# Side-chain choices in a nanobody against a bacterial DUF892 family protein

The starting design was a nanobody (VHH) modelled against a helical surface of a bacterial DUF892 family protein.

Target sequence: MSQLITTYLQDHLAGSTAGIESFDRVAEGHSDEAVRSVVAALADEVRADKASLEGIMERIGAKPSTVKNAGAWLGEKAGRLKPNERLAQRSPLSDLVELEMLVTAVHGKGLLWKGLVQLNDQRLDLAELEELARRADHQEATLEELRRSQVGKLLVE

Starting nanobody: QWQLVESGGGLVQAGGSLRLSCTASGFTISSFHMGWYRQTAGNEREWVAWINRDDYAIYADSVKGRFTISRDNAKNTVYLQMNSLKPEDTAVYYCAALLIDAEESYAELYWGQGTPVTVSS

The two are predicted to dock like this:
């Protein structure tokens, strides 16, 4: 197994873990009930996509990185956990920016799947990857519609 | 006047099936993401299933494999096929359309009136 493909998959797995936390945060904290509800539904899909990535990694022998996971754990032990996020007041800007972050994260996940399709490694299931790419495209399109619905919050005084 | 009208609810024994329908008037469902929610007394509405404009469907974990959302654009109707029903599926079921208006800067769920479902043990 190439070191570079293993590193690439490990980085995306770490990103997917952080992404799920961001989805959950928006699903609980967004001011619009419609946005909270739709983002919660997408979070379930994103969890399934992370499980698919883990399965792909297992099948090709790319082990998760314990160092990258330990880094997140060490950051929480250093006291970054929660107090800084709770001290930052939510504003109408938070409602817009958080969706921008989710759109960007899902777009990056889509690039992963599309890159693996292009790689065409015989150990990869192309039908699975094409479905994962389609799922990411639908997730992104939905989040972008929600993001557009929040842009007017830039004019709130 | 926009309306969503649910039908097909009722009393059913555990293990049974029901098919809910939601017919829209005043707008075309093909232009919207559509969904089903449910609510038990004293609780907030819980998401059950969504279907996007391209018929891509997603489901809550509690109903995956048992429920299927679908739509018939010619009849302007969304369906929820509910199989292998459990007593915990007892709720009032609501159809919803996701209304997004970038010009007015809002996102909102537009709701039907609900159809009650009771699953007896």
């Amino acid at each position: 197994m190439s070191q570079l493909i293993t590193t690439y998959l490990q980085d995306h797995l770490a990103g997917s873990t952080a992404g799920i936390e961001s989805f959950d945060r928006v699903a609980e904290g967004h001011s619009d009930e419609a946005v909270r509800s739709v983002v919660a539904a997408l979070a379930d899909e994103v969890r399934a996509d992370k499980a698919s990535l883990e399965g792909i990694m297992e099948r090709i022998g790319a082990k998760p990185s314990t160092v990258k996971n330990a880094g997140a754990w060490l950051g929480e032990k250093a006291g970054r956990l929660k107090p800084n996020e709770r001290l930052a007041q939510r504003s109408p800007l938070s409602d817009l920016v958080e969706l921008e972050m989710l759109v960007t994260a899902v777009h990056g996940k889509g690039l992963l799947w599309k890159g693996l399709v292009q790689l065409n490694d015989q150990r990869l299931d192309l039908a699975e990857l094409e479905e994962l790419a389609r799922r990411a495209d639908h997730q992104e399109a939905t989040l972008e519609e929600l993001r557009r619905s929040q842009v007017g919050k830039l004019l709130v005084e | 006047q926009w309306q969503l009208v649910e039908s097909g609810g009722g009393l059913v024994q555990a293990g049974g099936s029901l098919r809910l329908s939601c017919t829209a008037s005043g707008f075309t469902i093909s232009s919207f993401h559509m969904g089903w929610y449910r609510q038990t007394a004293g609780n907030e509405r819980e998401w059950v299933a969504w279907i996007n404009r391209d018929d891509y469907a997603i489901y809550a974990d509690s109903v995956k494999g048992r429920f299927t959302i679908s739509r018939d654009n010619a009849k302007n109707t969304v369906y929820l096929q509910m199989n292998s029903l459990k007593p915990e599926d007892t709720a009032v079921y609501y159809c919803a359309a996701l209304l997004i208006d970038a010009e007015e800067s809002y996102a909102e769920l537009y709701w039907g009136q609900g159809t009650p479902v009771t699953v007896s043990s």

All structures and binding outcomes here were computed from modelled interfaces, and none was measured. Numbering runs sequentially along each chain and follows no antibody scheme.

The nanobody used all three binding loops (CDRs) and part of its framework. H33 in CDR1 and R53 in CDR2 converged on target E145, through a hydrogen bond and a salt bridge respectively. Also in CDR2, N52 and D54 met target H138, while Y56 lay against target E45, R134, R135 and H138, with hydrogen bonds to E45 and R135. Binder Y37, W47, W50, I58, L98 and L109 covered the helix running from target A34 to E45. In CDR3, I100 rested on target E145 and A102 on target R148, while S105 and the main chain of Y106 made hydrogen bonds to the target backbone.

Each variant in the series was ranked against the incumbent, the best design up to that point.

1. The mutation S105Y raised predicted affinity. The serine in CDR3 had made a hydrogen bond to the backbone of target G152, whereas tyrosine lay against target V151 and G152. Glycine has no side chain to shield its backbone, so a flat ring may gain more by covering that surface than a small hydroxyl gains from a hydrogen bond. Elsewhere, binder I100 picked up target L146, and binder D54 lost touch with target H138. This variant became the incumbent.

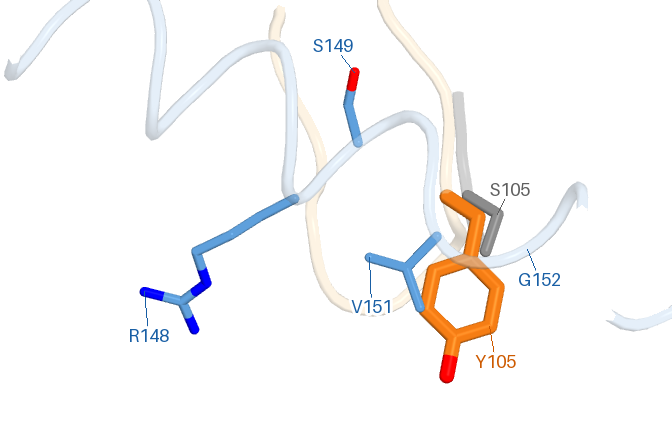
S105Y is shown beside target R148, S149, V151 and G152, with the old side chain in gray, the new one in orange and the target residues in blue. These views use one predicted model apiece and draw its polar contacts as dashes; the text counts only contacts that most of the models share.

2. With A102V and E108K together, predicted affinity rose. Valine kept alanine's contact with target R148 and offered more nonpolar surface to the arginine's hydrocarbon stem. Binder position 108 only grazed target A34 before and after, but A34 follows the acidic D32 and E33, so a positive charge may suit the area. Binder Y37 no longer pressed against target S37, nor binder Y105 against target V151. Neither mutation could be credited alone, and both were carried forward.

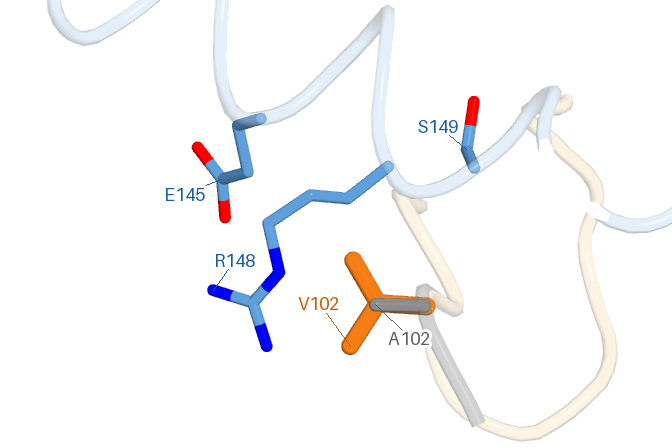
A102V is shown with target E145, R148 and S149.

3. Predicted affinity fell with R53Y. The CDR2 arginine had formed a salt bridge with target E145, and tyrosine replaced it with a hydrogen bond to the same residue. The partner was kept but the charge pairing was lost, which suggested that this glutamate is better served by a cation at position 53 than by a neutral donor. The incumbent kept R53.

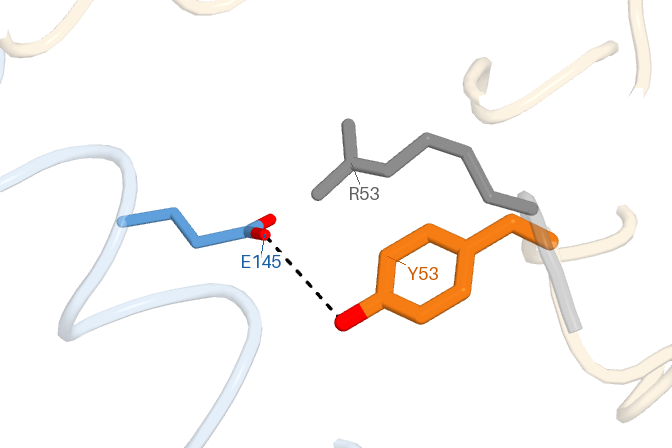
R53Y is shown with target E145.

4. The pair A57P and Y105S gave lower predicted affinity. Binder position 57, in CDR2, had no lasting contact with the target as either alanine or proline. Serine at 105 gave up the ring's contact with target G152 and restored the hydrogen bond to its backbone, while binder Y37 traded its hydrogen bond to target S37 for simple contact. Undoing trial 1 could have been enough to cause the fall, so the proline's effect remained unknown. Neither mutation was kept.

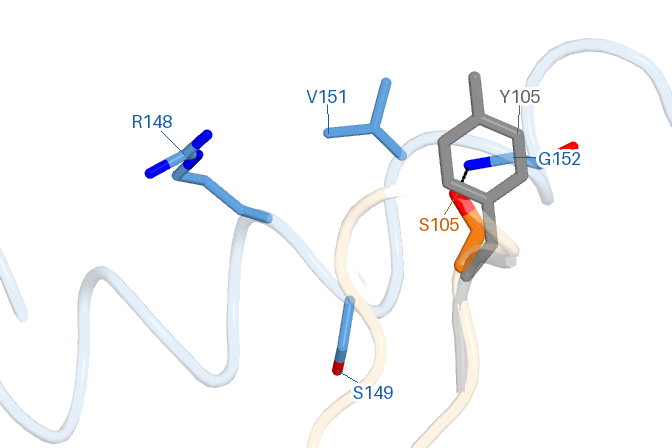
Y105S is shown with target R148, S149, V151 and G152.

5. When I100F was combined with Y106F, predicted affinity fell sharply. In the incumbent, I100 sat against target E145 and L146, and Y106 shared a main-chain hydrogen bond with target S149. The variant could not be placed reliably on the target, so there were no new contacts to interpret. A rigid ring might not fit where isoleucine did, but this trial could not separate that from the loss of the hydroxyl at 106. The incumbent stood.

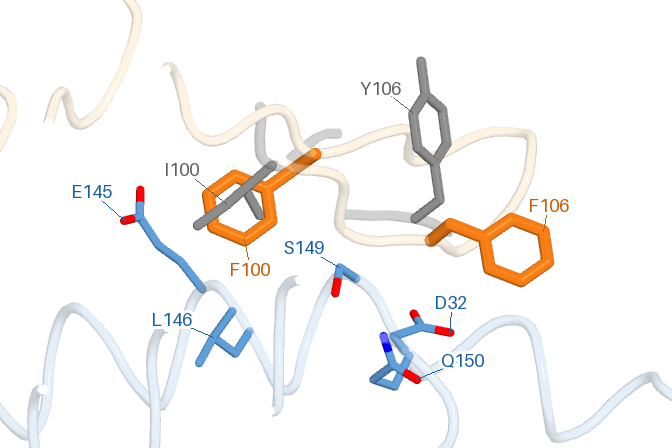
I100F and Y106F are shown with target D32, E145, L146, S149 and Q150.

6. Y105S on its own lowered predicted affinity. Once more, a ring lying against target G152 gave way to a hydrogen bond with that residue's backbone. This reversal agreed with trial 1 and showed that the proline in trial 4 was not needed for a loss. An exposed hydrogen bond often earns little, because both partners must give up bonds to water to form it. Y105 stayed.

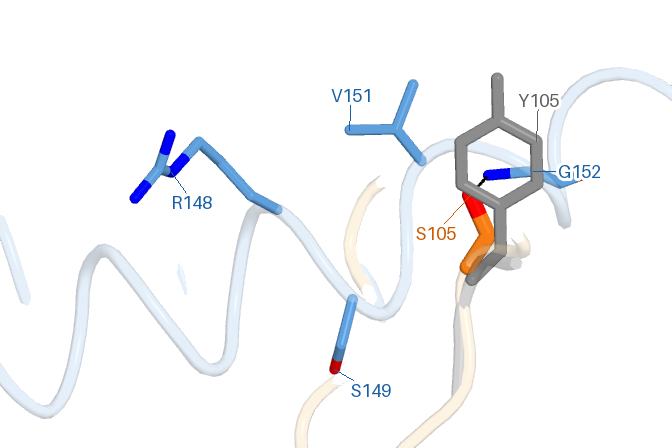
Y105S is drawn beside target R148, S149, V151 and G152.

7. Predicted affinity was far lower with Y56D and Y105S. The incumbent's Y56 leaned on target R134 and H138, whereas the short aspartate scarcely reached H138. Serine at 105 only brushed target R148, S149, V151 and G152. Because Y105S alone had cost less, the extra damage pointed to Y56D, probably through the loss of a broad ring against those target side chains. The variant was set aside.

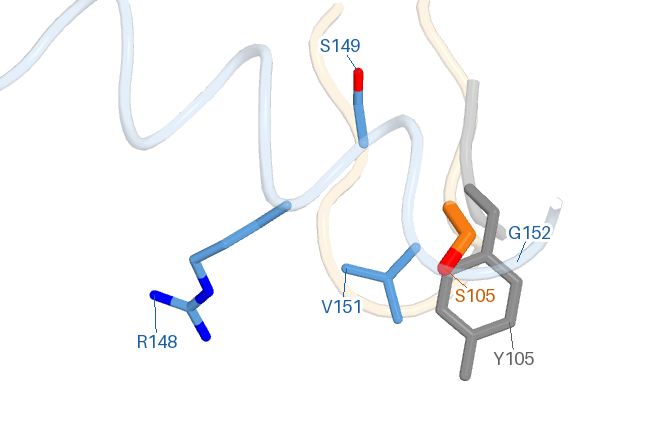
The Y105S mutation of this pair is shown with target R148, S149, V151 and G152.

8. After K108L, predicted affinity was lower. Lysine and leucine each made only glancing contact with target A34, so direct contacts did not explain the result. One possibility was that lysine is drawn toward the acidic target D32 and E33, since charges interact without touching, and that leucine forfeited this while burying little surface. K108 was retained.

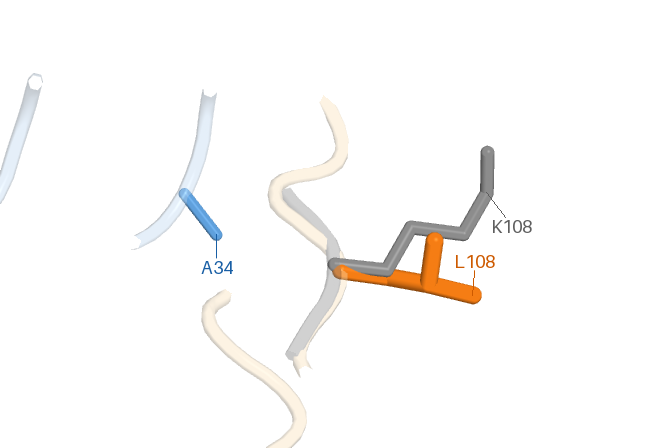
K108L is shown with target A34.

9. D101S left predicted affinity essentially unchanged. Both residues sat at the fringe of the interface, hardly meeting target S149, and a new contact between binder N52 and target H138 brought no evident benefit. Although it lay between two contacting CDR3 residues, position 101 seemed to have little use for its charge. The incumbent kept D101.

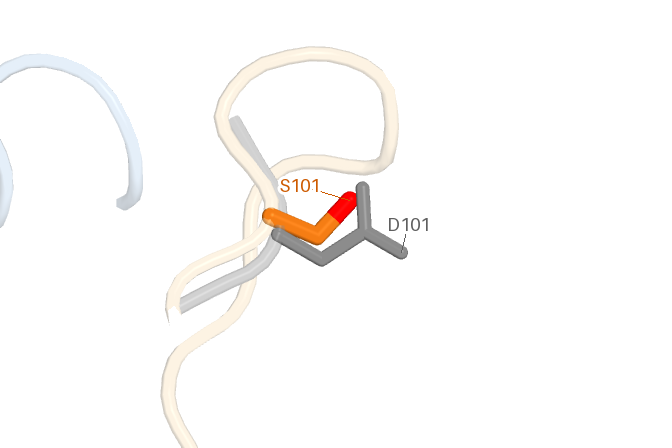
D101S is shown with no target residue close enough to be drawn.

10. Y56D together with V102T brought a large fall in predicted affinity. Aspartate again lost the tyrosine's contact with target R134 and only skimmed H138, and the nanobody shifted on the target. Threonine, which is shaped like valine but more polar, still rested on target R148. The contacts and the resemblance to trial 7 made Y56D the likelier cause, although a cost from V102T could not be excluded. Both were dropped.

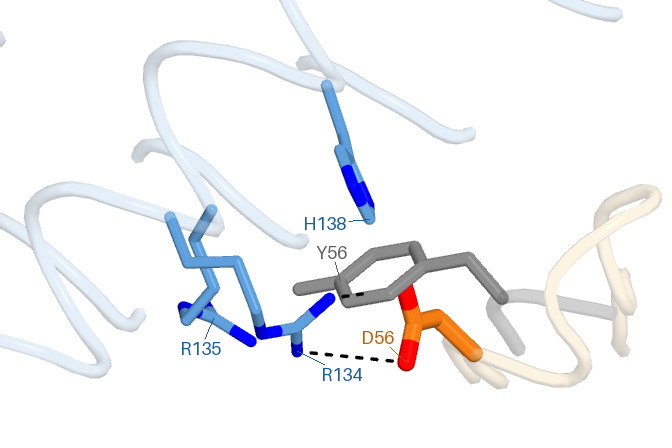
Y56D is shown with target R134, R135 and H138.

11. With V102I and Y105G, predicted affinity fell. Isoleucine preserved the contact with target R148, but glycine left target G152 uncovered and made only a faint approach to S149. A hydrogen bond gained between binder N52 and target H138 did not make up the difference. Removing the ring at 105 was the simplest explanation, in line with the serine variants, and glycine may also have loosened the loop. The effect of isoleucine was not isolated, and the incumbent remained.

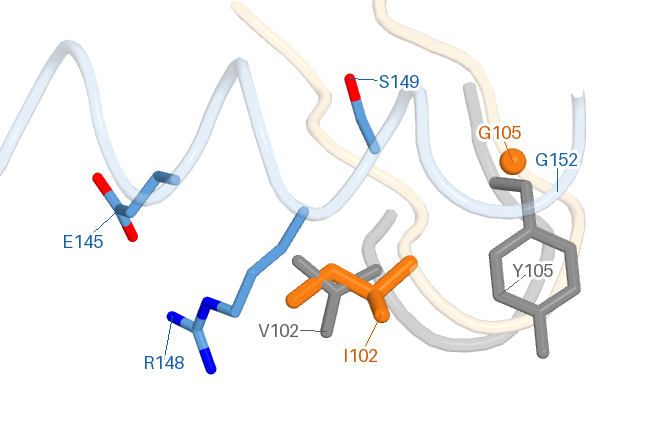
V102I and Y105G are shown with target E145, R148, S149 and G152.

12. The combination of Y106F and A107V held predicted affinity about level. Alanine at 107 had been only loosely near the target, while valine nestled against target A34, V35 and L146. Binder N52 also gained a hydrogen bond to target H138. However, binder residue 106 lost its main-chain hydrogen bond to target S149. The gains and the loss may have cancelled, a reminder that added contact need not improve a design. Neither mutation was adopted.

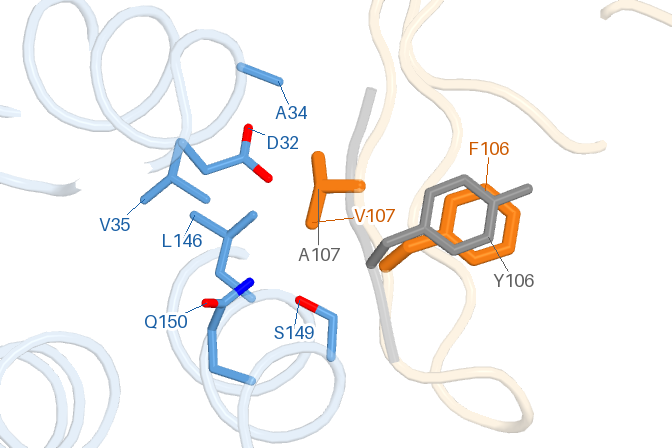
A107V and Y106F are shown with target D32, A34, V35, L146, S149 and Q150.

13. Y56L sent predicted affinity far lower. Leucine still touched target H138 but no longer reached R134, and binder Y37 lost its hydrogen bond to target S37. This single mutation established the sensitivity of position 56 directly. Since a nonpolar replacement fared badly, as the aspartate variants had, the position appeared to need something more particular to tyrosine, such as its reach, its flat aromatic face or its hydroxyl. Y56 stayed.

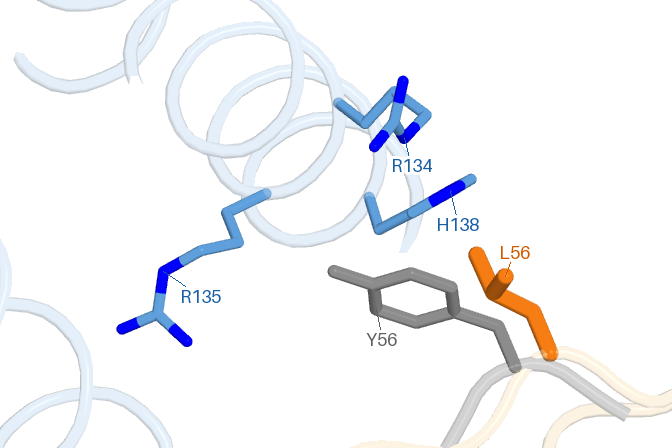
Y56L is shown with target R134, R135 and H138.

14. Predicted affinity fell steeply with Y56D and V102A. These mutations removed the ring that had met target R134 and H138 and trimmed the side chain that had met target R148. No dependable binding orientation emerged, so the new contacts were unknown. The outcome matched every earlier replacement of Y56, but the share owed to V102A could not be judged. The incumbent was unchanged.

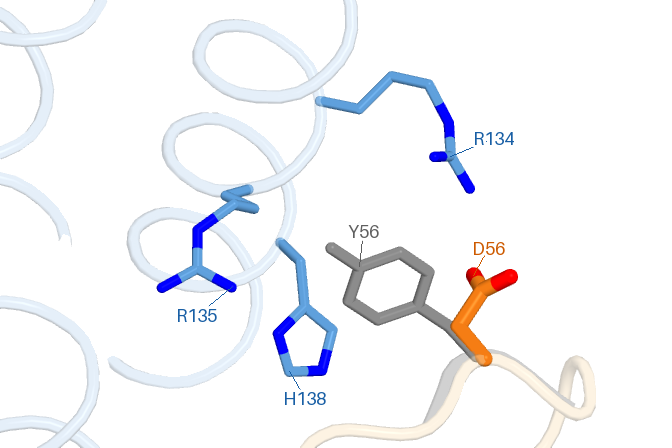
Y56D is shown with target R134, R135 and H138, with the variant laid onto the earlier design's pose.

15. Predicted affinity rose with H33Y and Y106F. Tyrosine at 33 kept the hydrogen bond that histidine had made to target E145. Phenylalanine at 106 kept the main-chain bond to target S149, which requires no side-chain hydroxyl. Binder Y37 lost its hydrogen bond to target S37, so the contacts offered no clear reason for the gain. Tyrosine might reach the glutamate with better geometry, but neither mutation was tested alone. Both entered the incumbent, and the tolerance of F106 here made I100F the likelier source of the fall in trial 5.

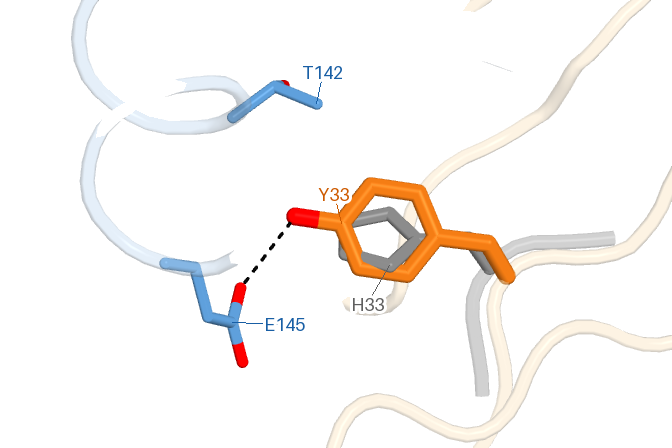
H33Y is shown with target T142 and E145.

16. Y105S, made in the new incumbent, lowered predicted affinity. Serine again bonded to the backbone of target G152 in place of the ring's broader contact. The preference for tyrosine therefore survived the changes in CDR1 and at the neighbouring binder position 106, and Y105 was kept.

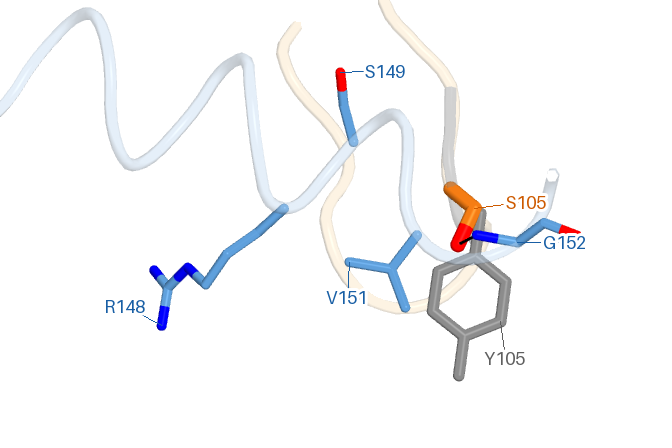
Y105S is shown near target R148, S149, V151 and G152.

The best design overall was the variant from trial 15, which carried H33Y, A102V, S105Y, Y106F and E108K. Its predicted affinity was far higher than that of the start, and its interface was modelled with moderate confidence.

Final nanobody: QWQLVESGGGLVQAGGSLRLSCTASGFTISSFYMGWYRQTAGNEREWVAWINRDDYAIYADSVKGRFTISRDNAKNTVYLQMNSLKPEDTAVYYCAALLIDVEEYFAKLYWGQGTPVTVSS

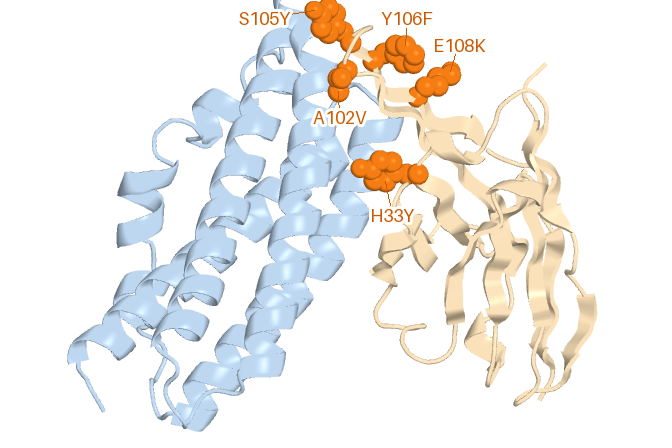
The whole final complex is shown with the target in pale blue, the binder in pale orange and the side chains that differ from the start as orange spheres.

For this target, the predictions favored tyrosine at binder position 56, beside target H138, and tyrosine at 105, over target G152. Around target E145 they favored a positive charge at binder position 53, accompanied by a hydrogen-bond donor at 33 and the aliphatic I100, which also met target L146. The best design placed V102 against target R148 and bonded the backbone of F106 to target S149, although those side chains, like Y33, were only changed in pairs. Lysine was preferred to leucine at the peripheral position 108. Binder W47, I58, L98, L109 and W111 supplied a largely hydrophobic face along the helix from target E33 to E45, but were never varied.

The predictions weighed most heavily against replacing binder Y56 with a shorter acidic or aliphatic residue. They also disfavored shrinking position 105, even in exchange for a hydrogen bond, giving up the positive charge at 53 or 108, and probably placing an aromatic ring at 100.